Scientist: The target is a putative restriction endonuclease domain-containing protein from Actinoplanes.

Target sequence: MPATVTLDHLAQWNEFDQRGRRWEMSPAGTLFVTPLPSGAHAVLVSRMMGWLFRADLPTRQILHAVGVRAPGPELDGGWIPDLTVWSAPVHGCWLPAGDLAMATEVVTPASRAVDHYVKVREYAAIGIKRYWVVDDDVTNTVYLHRLNQADKYELTAMLPLADLLKSAVGDHLPHVTA

Starting minibinder: MSFEPYLVERDGKKYFALYVPLPGVPSGPVDPNEEPDEDKPRLVYKQNVSDDALIVVDLKKLKV

Folding the sequences together gives this model.
Amino acid sequence: MPATVTLDHLAQWNEFDQRGRRWEMSPAGTLFVTPLPSGAHAVLVSRMMGWLFRADLPTRQILHAVGVRAPGPELDGGWIPDLTVWSAPVHGCWLPAGDLAMATEVVTPASRAVDHYVKVREYAAIGIKRYWVVDDDVTNTVYLHRLNQADKYELTAMLPLADLLKSAVGDHLPHVTA
Amino acid sequence: MSFEPYLVERDGKKYFALYVPLPGVPSGPVDPNEEPDEDKPRLVYKQNVSDDALIVVDLKKLKV
């Protein structure tokens, strides 16, 4: 039998990596290991979370770095978005994406191709309604993707992060309520 | 059986390495630059890495 990796193995690798790397796996069996992000990356995640919390979204529906299960025909994959917003309270790890209203990735140089190309396909395939990418360019351009009726992402807007954070969360996440 | 991942330092270089355990052979990292040895865990992947490197491995294409 070929060697395999389970979600339990993936969780153990994430928990015990002494360099703080993030371990993700597609349901096709491709392993992605990304380095510990910088403080600049953490600041952007914090700004996004602050924006969401100020809109009075329930705190138990805004999660940082939670595992999301990606079902496959032979094995399940696991992704760990920087930020997730859920339409209902969730518990546990390797959560099904059924209540996942929005996932955000904040780009690093190491993760750029994964965030812009791999995850655009992979997150659409598991039905994540909205996928946002915060780029590491001068203005932190935010790419707003929305799942269409063909289960593919459409890019609905591009704007500087500062402009997103001045807007109302409800203009972008209208169906997420307590 | 599953892969066993290690971050191994050898000769001042850091490696990401994947091993497959063998029956009757102790687990644990070996020097990823050594020749294959039936008495040691089987190295199936290595990559010289830096602290800021992305690692991407198609696990289904590794020879086990």

All structures and outcomes here are computed, with no experiments behind them.

For the first round, I'm thinking about serine 2 to threonine in the binder. Worth it?

Colleague: Probably, yes. A gain in binding is predicted. Ser2, in the N-terminal loop, only grazes the target. Thr2 hydrogen-bonds to the target's Thr4 backbone and to His9, and rests against that histidine. Its extra methyl may help orient the hydroxyl. The binder's Phe3 also reaches target Trp13, though its Leu54 loses target Thr34. Thr2 joins the parent sequence, the best design so far.

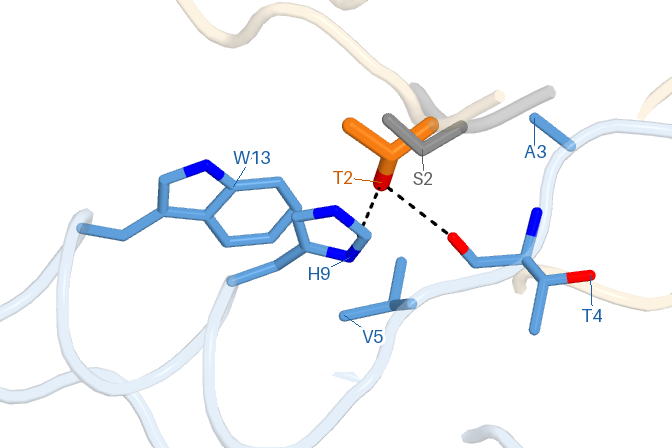
Serine 2 to threonine near target Thr4 and His9, with the old side chain gray, the new one orange and target residues blue. Throughout, dashed lines are the polar contacts of just the one model drawn; the discussion ignores those that don't recur across predictions.

Scientist: What is the net effect of leucine 7 to asparagine, aspartate 51 to asparagine and leucine 59 to glutamine together?

Colleague: A large predicted loss, with no reliable placement on the target. In the parent sequence, Leu7 lies against target Arg21, Asp51 forms a salt bridge with target Arg19, and Leu59 nestles against target Val5 and Leu31. Amides give up both hydrophobic surface and charge, but no single mutation can be blamed.

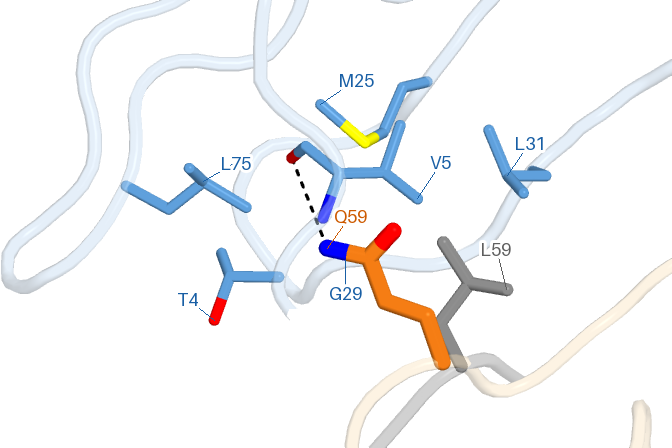
Leucine 59 to glutamine near target Val5, Met25 and Leu31.

Scientist: Is asparagine 48 to glutamate an upgrade?

Colleague: Yes, a predicted upgrade, and it is kept. Neither residue at this strand position makes lasting contact with the target, so the contacts don't explain the gain.

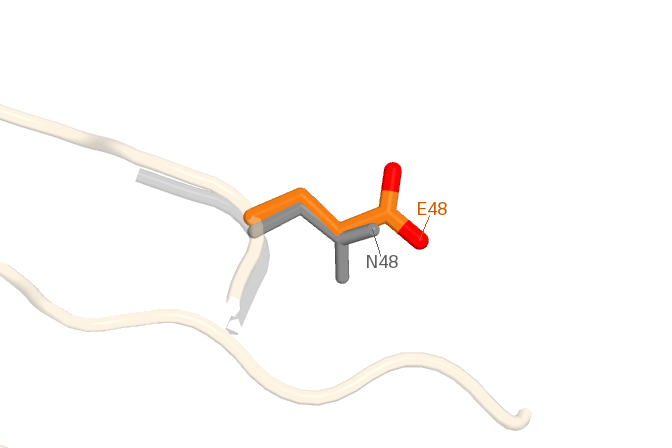
Asparagine 48 to glutamate, with no target residue close enough to show.

Scientist: How about aspartate 51 to glutamate, leucine 54 to alanine and leucine 59 to alanine? Worth trying?

Colleague: Probably not; predicted binding falls sharply, and the binder has no dependable pose. Glutamate retains the charge that pairs with target Arg19. The alanines, however, remove most of the side chains touching target Thr34 and Val114 from position 54, and Val5 and Leu31 from position 59. Lost packing is a plausible cause, though the mutations aren't separated.

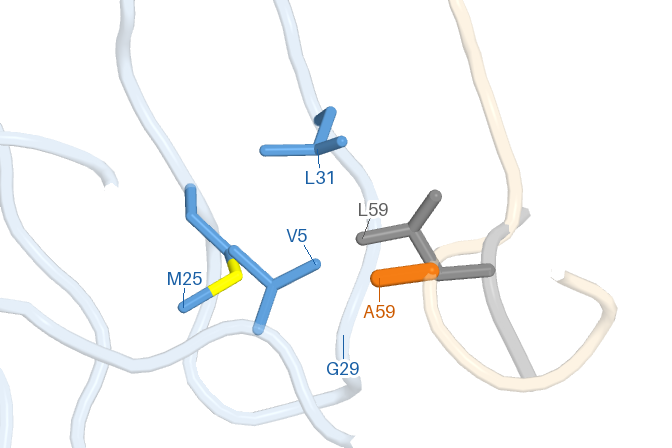
Leucine 59 to alanine near target Val5 and Leu31.

Scientist: What does asparagine 33 to serine do overall?

Colleague: It gives a net loss in predicted binding. This binder loop has no persistent target contact at position 33 with either residue, so the interface offers no explanation.

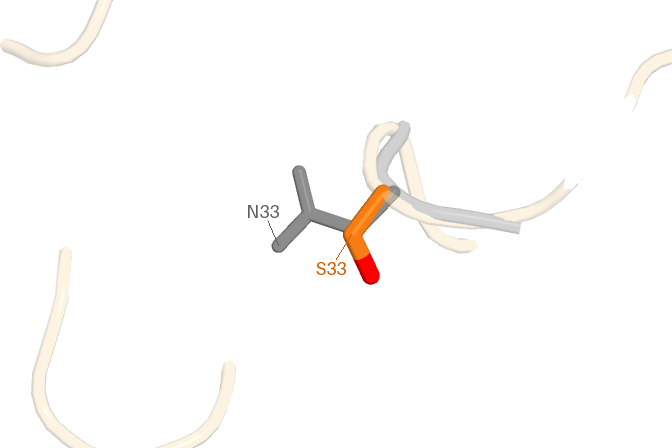
Asparagine 33 to serine, with no target residue within drawing range.

Scientist: Would leucine 54 to glutamate be an upgrade?

Colleague: No, a major downgrade in the prediction. Leu54 sits in a loop against target Thr34 and Val114. Glu54 touches Ala110 and Val114 instead, and the binder's Thr2 loses its bond to the target's Thr4 backbone. That largely nonpolar patch probably offers a carboxylate little in return for shedding water.

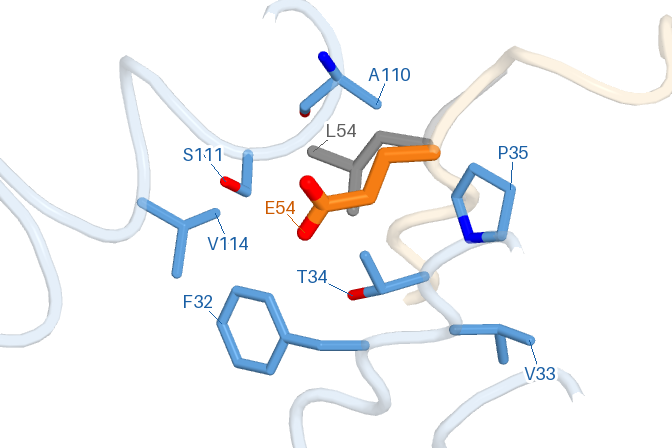
Leucine 54 to glutamate near target Thr34, Ala110 and Val114.

Scientist: I'm considering threonine 2 to serine. Is that worthwhile?

Colleague: Probably not; binding is expected to fall. Serine still touches target His9 but loses the hydrogen bond to the Thr4 backbone. This agrees with the first round: a hydroxyl seems to work better here on threonine's branched side chain.

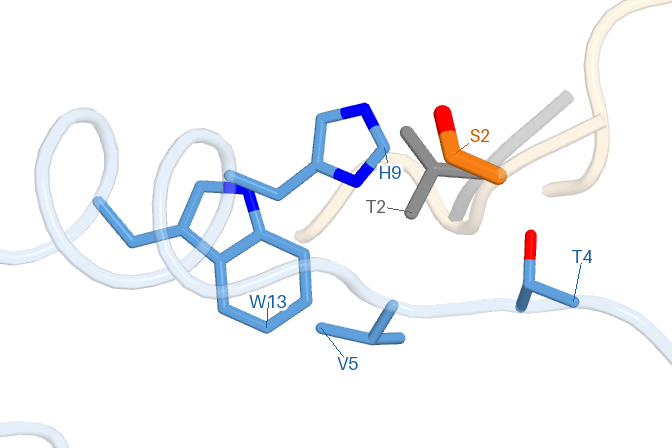
Threonine 2 to serine near target Thr4 and His9.

Scientist: What is the combined effect of methionine 1 to lysine, proline 5 to alanine and leucine 59 to phenylalanine?

Colleague: A heavy loss in modelled binding. Lys1 lacks methionine's contact with target Ala3 and its backbone pairing with Thr4. Ala5 still touches target Trp13 and Trp23, while Phe59 keeps leucine's contacts and adds target Met25. Meanwhile, the binder's Thr2 loses its Thr4 bond, and its Phe3 leaves target Val5 and Trp13. The N-terminus appears to loosen, but which mutation does that is unclear.

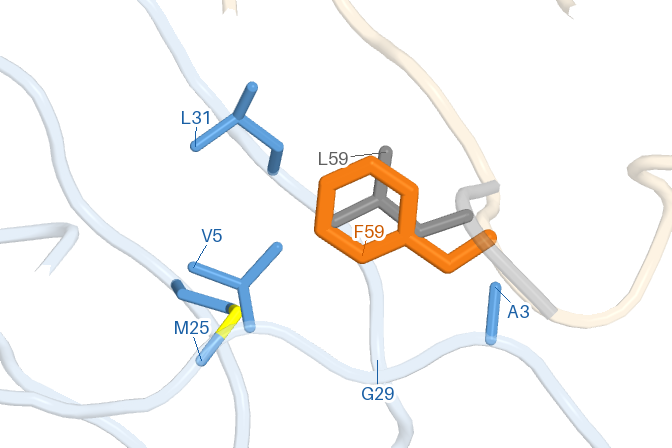
Leucine 59 to phenylalanine near target Val5, Met25 and Leu31.

Scientist: Does valine 56 to asparagine count as an upgrade?

Colleague: No, it's a steep predicted downgrade. Val56 lies against target Phe32, in a binder strand that pairs with the target's own. Asn56 merely brushes target Thr30, the pose shifts, and the binder's first residues lose their bonds to target Thr4. Valine suits both a strand and an aromatic neighbor, and asparagine probably serves neither well.

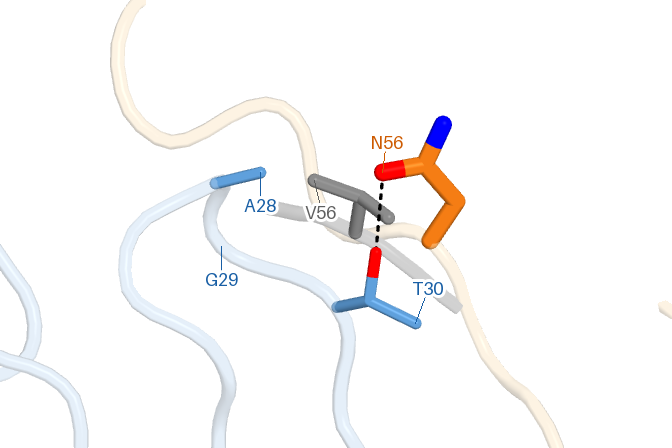
Valine 56 to asparagine near target Gly29 and Thr30, with the old binder overlaid on the new pose.

Scientist: Is it worth changing leucine 18 to isoleucine?

Colleague: Not for binding; essentially no change is expected. This is a conservative swap at a strand position with no regular target contact. The binder's Val64 loses touch with target Ala3, at no evident cost. Leu18 stays.

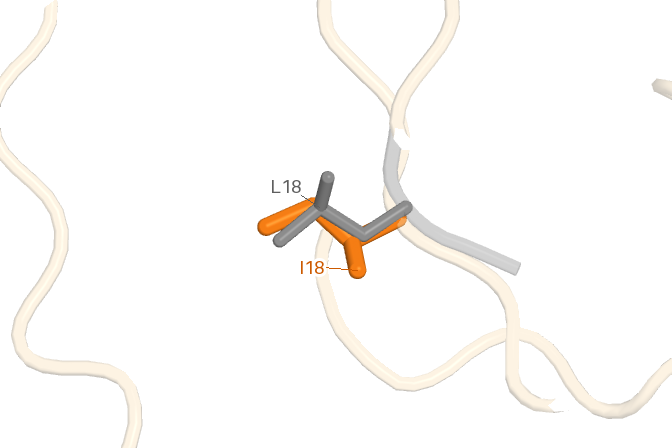
Leucine 18 to isoleucine, with no target residue near enough to appear.

Scientist: What is the net result of leucine 54 to asparagine?

Colleague: A large drop in predicted binding. Asn54 touches target Ala110 and hydrogen-bonds to its backbone, but gives up leucine's contacts with Thr34 and Val114. Together with the glutamate result, this suggests the site needs hydrophobic bulk, which a new hydrogen bond doesn't replace.

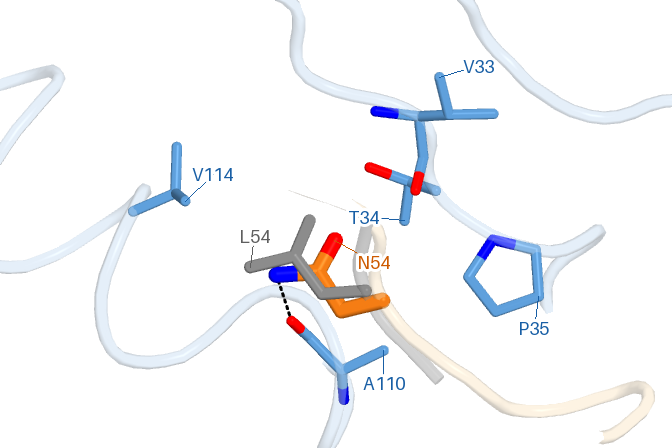
Leucine 54 to asparagine near target Thr34, Ala110 and Val114.

Scientist: Are phenylalanine 16 to tyrosine, aspartate 52 to valine and valine 64 to isoleucine an upgrade as a set?

Colleague: No, a severe predicted downgrade, leaving the binder's position uncertain. In the parent sequence, Phe16 reaches from a strand to target Trp23, Asp52 skims target Pro35 and Ala110, and the terminal Val64 touches target Ala3. This round alone can't say which mutation matters.

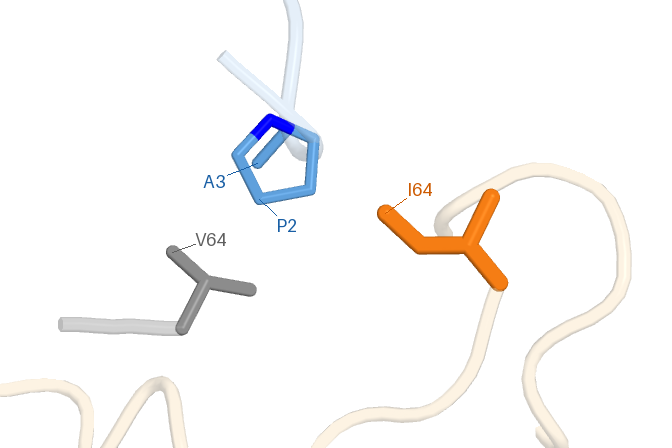
Valine 64 to isoleucine near target Pro2 and Ala3, with the variant overlaid on the earlier pose.

Scientist: And phenylalanine 16 to tyrosine by itself? Worth it?

Colleague: Probably not; predicted binding plunges, again without a trustworthy pose. One added hydroxyl is therefore enough to account for the previous round. The ring's site against target Trp23 may be too tight or too nonpolar to accept it.

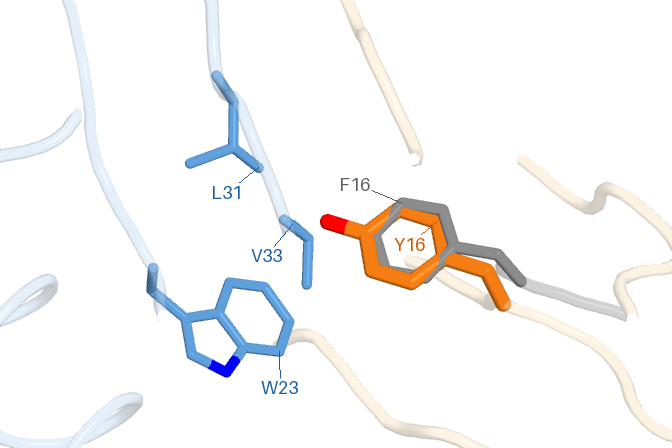
Phenylalanine 16 to tyrosine near target Trp23, Leu31 and Val33.

Scientist: What is the net effect of methionine 1 to lysine, valine 49 to tyrosine and alanine 53 to glutamate?

Colleague: A net gain in predicted binding, and all three enter the parent sequence. Lys1 keeps the backbone bond with target Thr4 this time, and trades target Ala3 for target Met1. Val49 has no stable contact, whereas the longer Tyr49 reaches from its loop to hydrogen-bond with target Arg21. Glu53, like alanine, only skirts target Val33 and Pro35. The binder's Leu7 gains target Trp23, while its Leu54 loses target Val114. The tyrosine bond is an appealing explanation, but the credit belongs to the set.

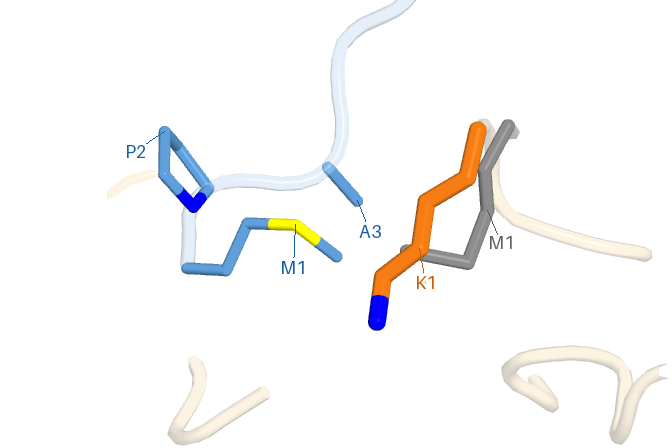
Methionine 1 to lysine near target Met1, Pro2 and Ala3.

Scientist: Is lysine 60 to methionine a step up?

Colleague: No, more of a predicted sidegrade. Lys60, in the C-terminal loop, lies against target Ala28 and forms a salt bridge with Glu74. Met60 only grazes them, and the binder's Leu59 loses target Val5. The bridge apparently adds little, perhaps because water competes for those charges. Lys60 stays.

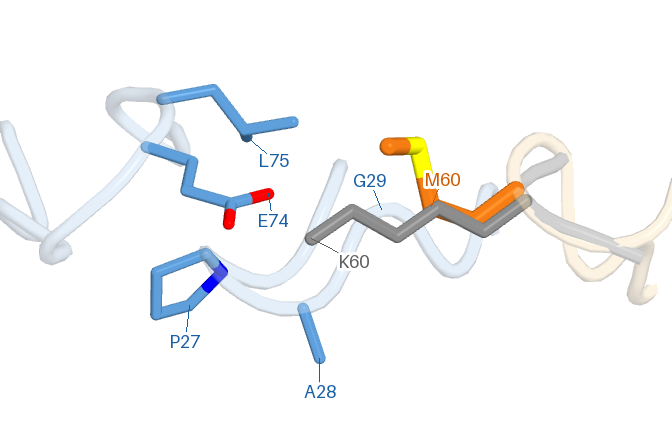
Lysine 60 to methionine near target Ala28 and Glu74.

Scientist: Is it worth combining phenylalanine 16 to tyrosine, aspartate 51 to isoleucine and leucine 59 to methionine?

Colleague: Probably not; binding is predicted to fall a long way, and no convincing pose emerges. Asp51 now only brushes target Arg19, Arg21 and Pro35, while Leu59 still contacts target Val5 and Leu31. Since Tyr16 alone gives a similar result, we learn little about the other mutations.

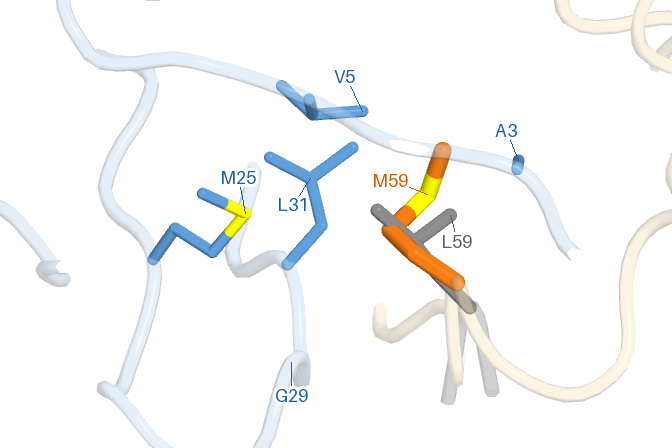
Leucine 59 to methionine near target Val5, Met25 and Leu31.

Scientist: Where does phenylalanine 16 to lysine leave binding?

Colleague: Far lower in the prediction, with the binder's placement unresolved. Lysine replaces the ring against target Trp23 with a flexible, charged chain. As with tyrosine, the site seems to reject a polar tip.

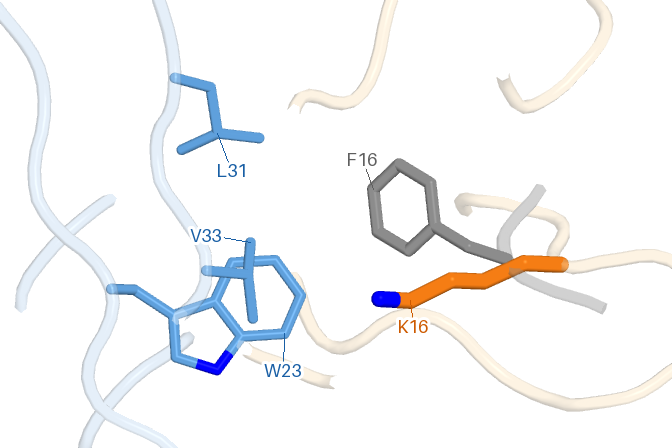
Phenylalanine 16 to lysine near target Trp23, Leu31 and Val33, with the variant overlaid on the earlier pose.

Scientist: Is threonine 2 to leucine an upgrade?

Colleague: No, a predicted downgrade. Leu2 touches target Thr4, but has no hydroxyl to bond with its backbone and loses His9. The binder's Phe3 leaves target Val5 and pairs with Thr4, and its Glu9 gains a salt bridge to target Arg19, evidently without making up the difference. Threonine's combination of hydroxyl and methyl seems to fit better than either serine or leucine.

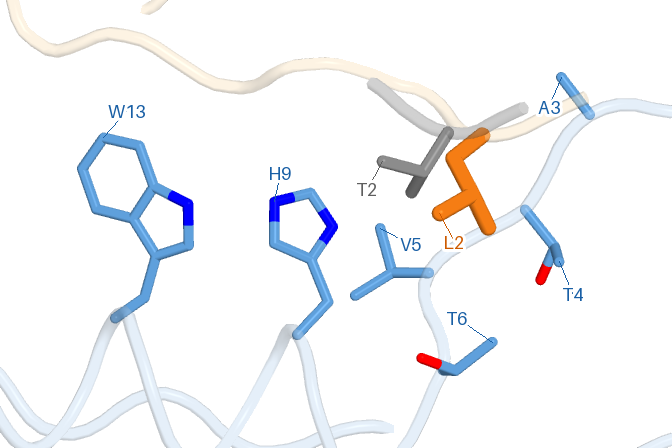
Threonine 2 to leucine near target Thr4 and His9.

Scientist: Which design comes out best overall?

Colleague: The one carrying Lys1, Thr2, Glu48, Tyr49 and Glu53. It is predicted to bind far better than the start, with a confidently modelled interface.

Final sequence: KTFEPYLVERDGKKYFALYVPLPGVPSGPVDPNEEPDEDKPRLVYKQEYSDDELIVVDLKKLKV

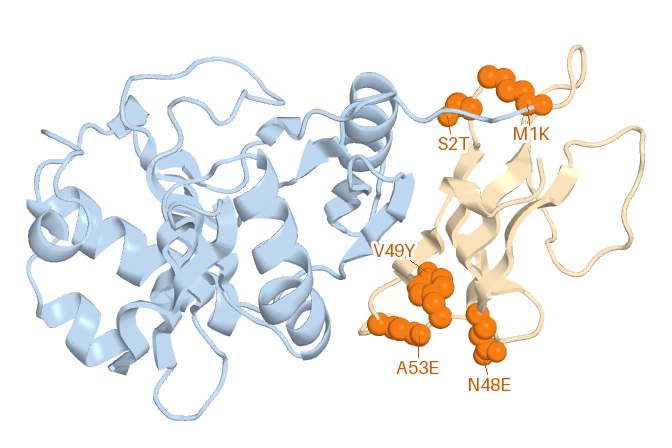
The final complex, with the target pale blue, the binder pale orange and side chains that differ from the start as orange spheres.

Scientist: So what does this target want from a binder?

Colleague: The predictions favor a paired strand supported by hydrophobic side chains. The binder's Ile55, Val57 and Leu59 make backbone bonds to target Val33, Leu31 and Gly29. Alongside them, the clearest preferences are valine at 56 against target Phe32, leucine at 54 by target Thr34 and Ala110, and phenylalanine at 16 against target Trp23. Leu59 also looks worth keeping, although it is never changed alone.

At the N-terminus, they favor threonine at 2, bonded to the target's Thr4 backbone and resting on His9, with the binder's Phe3, Pro5 and Leu7 covering target Trp13 and Trp23. Tyr49 beside target Arg21 and Glu48 away from the interface belong to the best design, though their roles are less certain. The salt bridge from binder position 60 looks optional.

Above all, the predictions argue against polar or charged replacements at binder positions 16, 54 and 56, even one as small as tyrosine's added hydroxyl.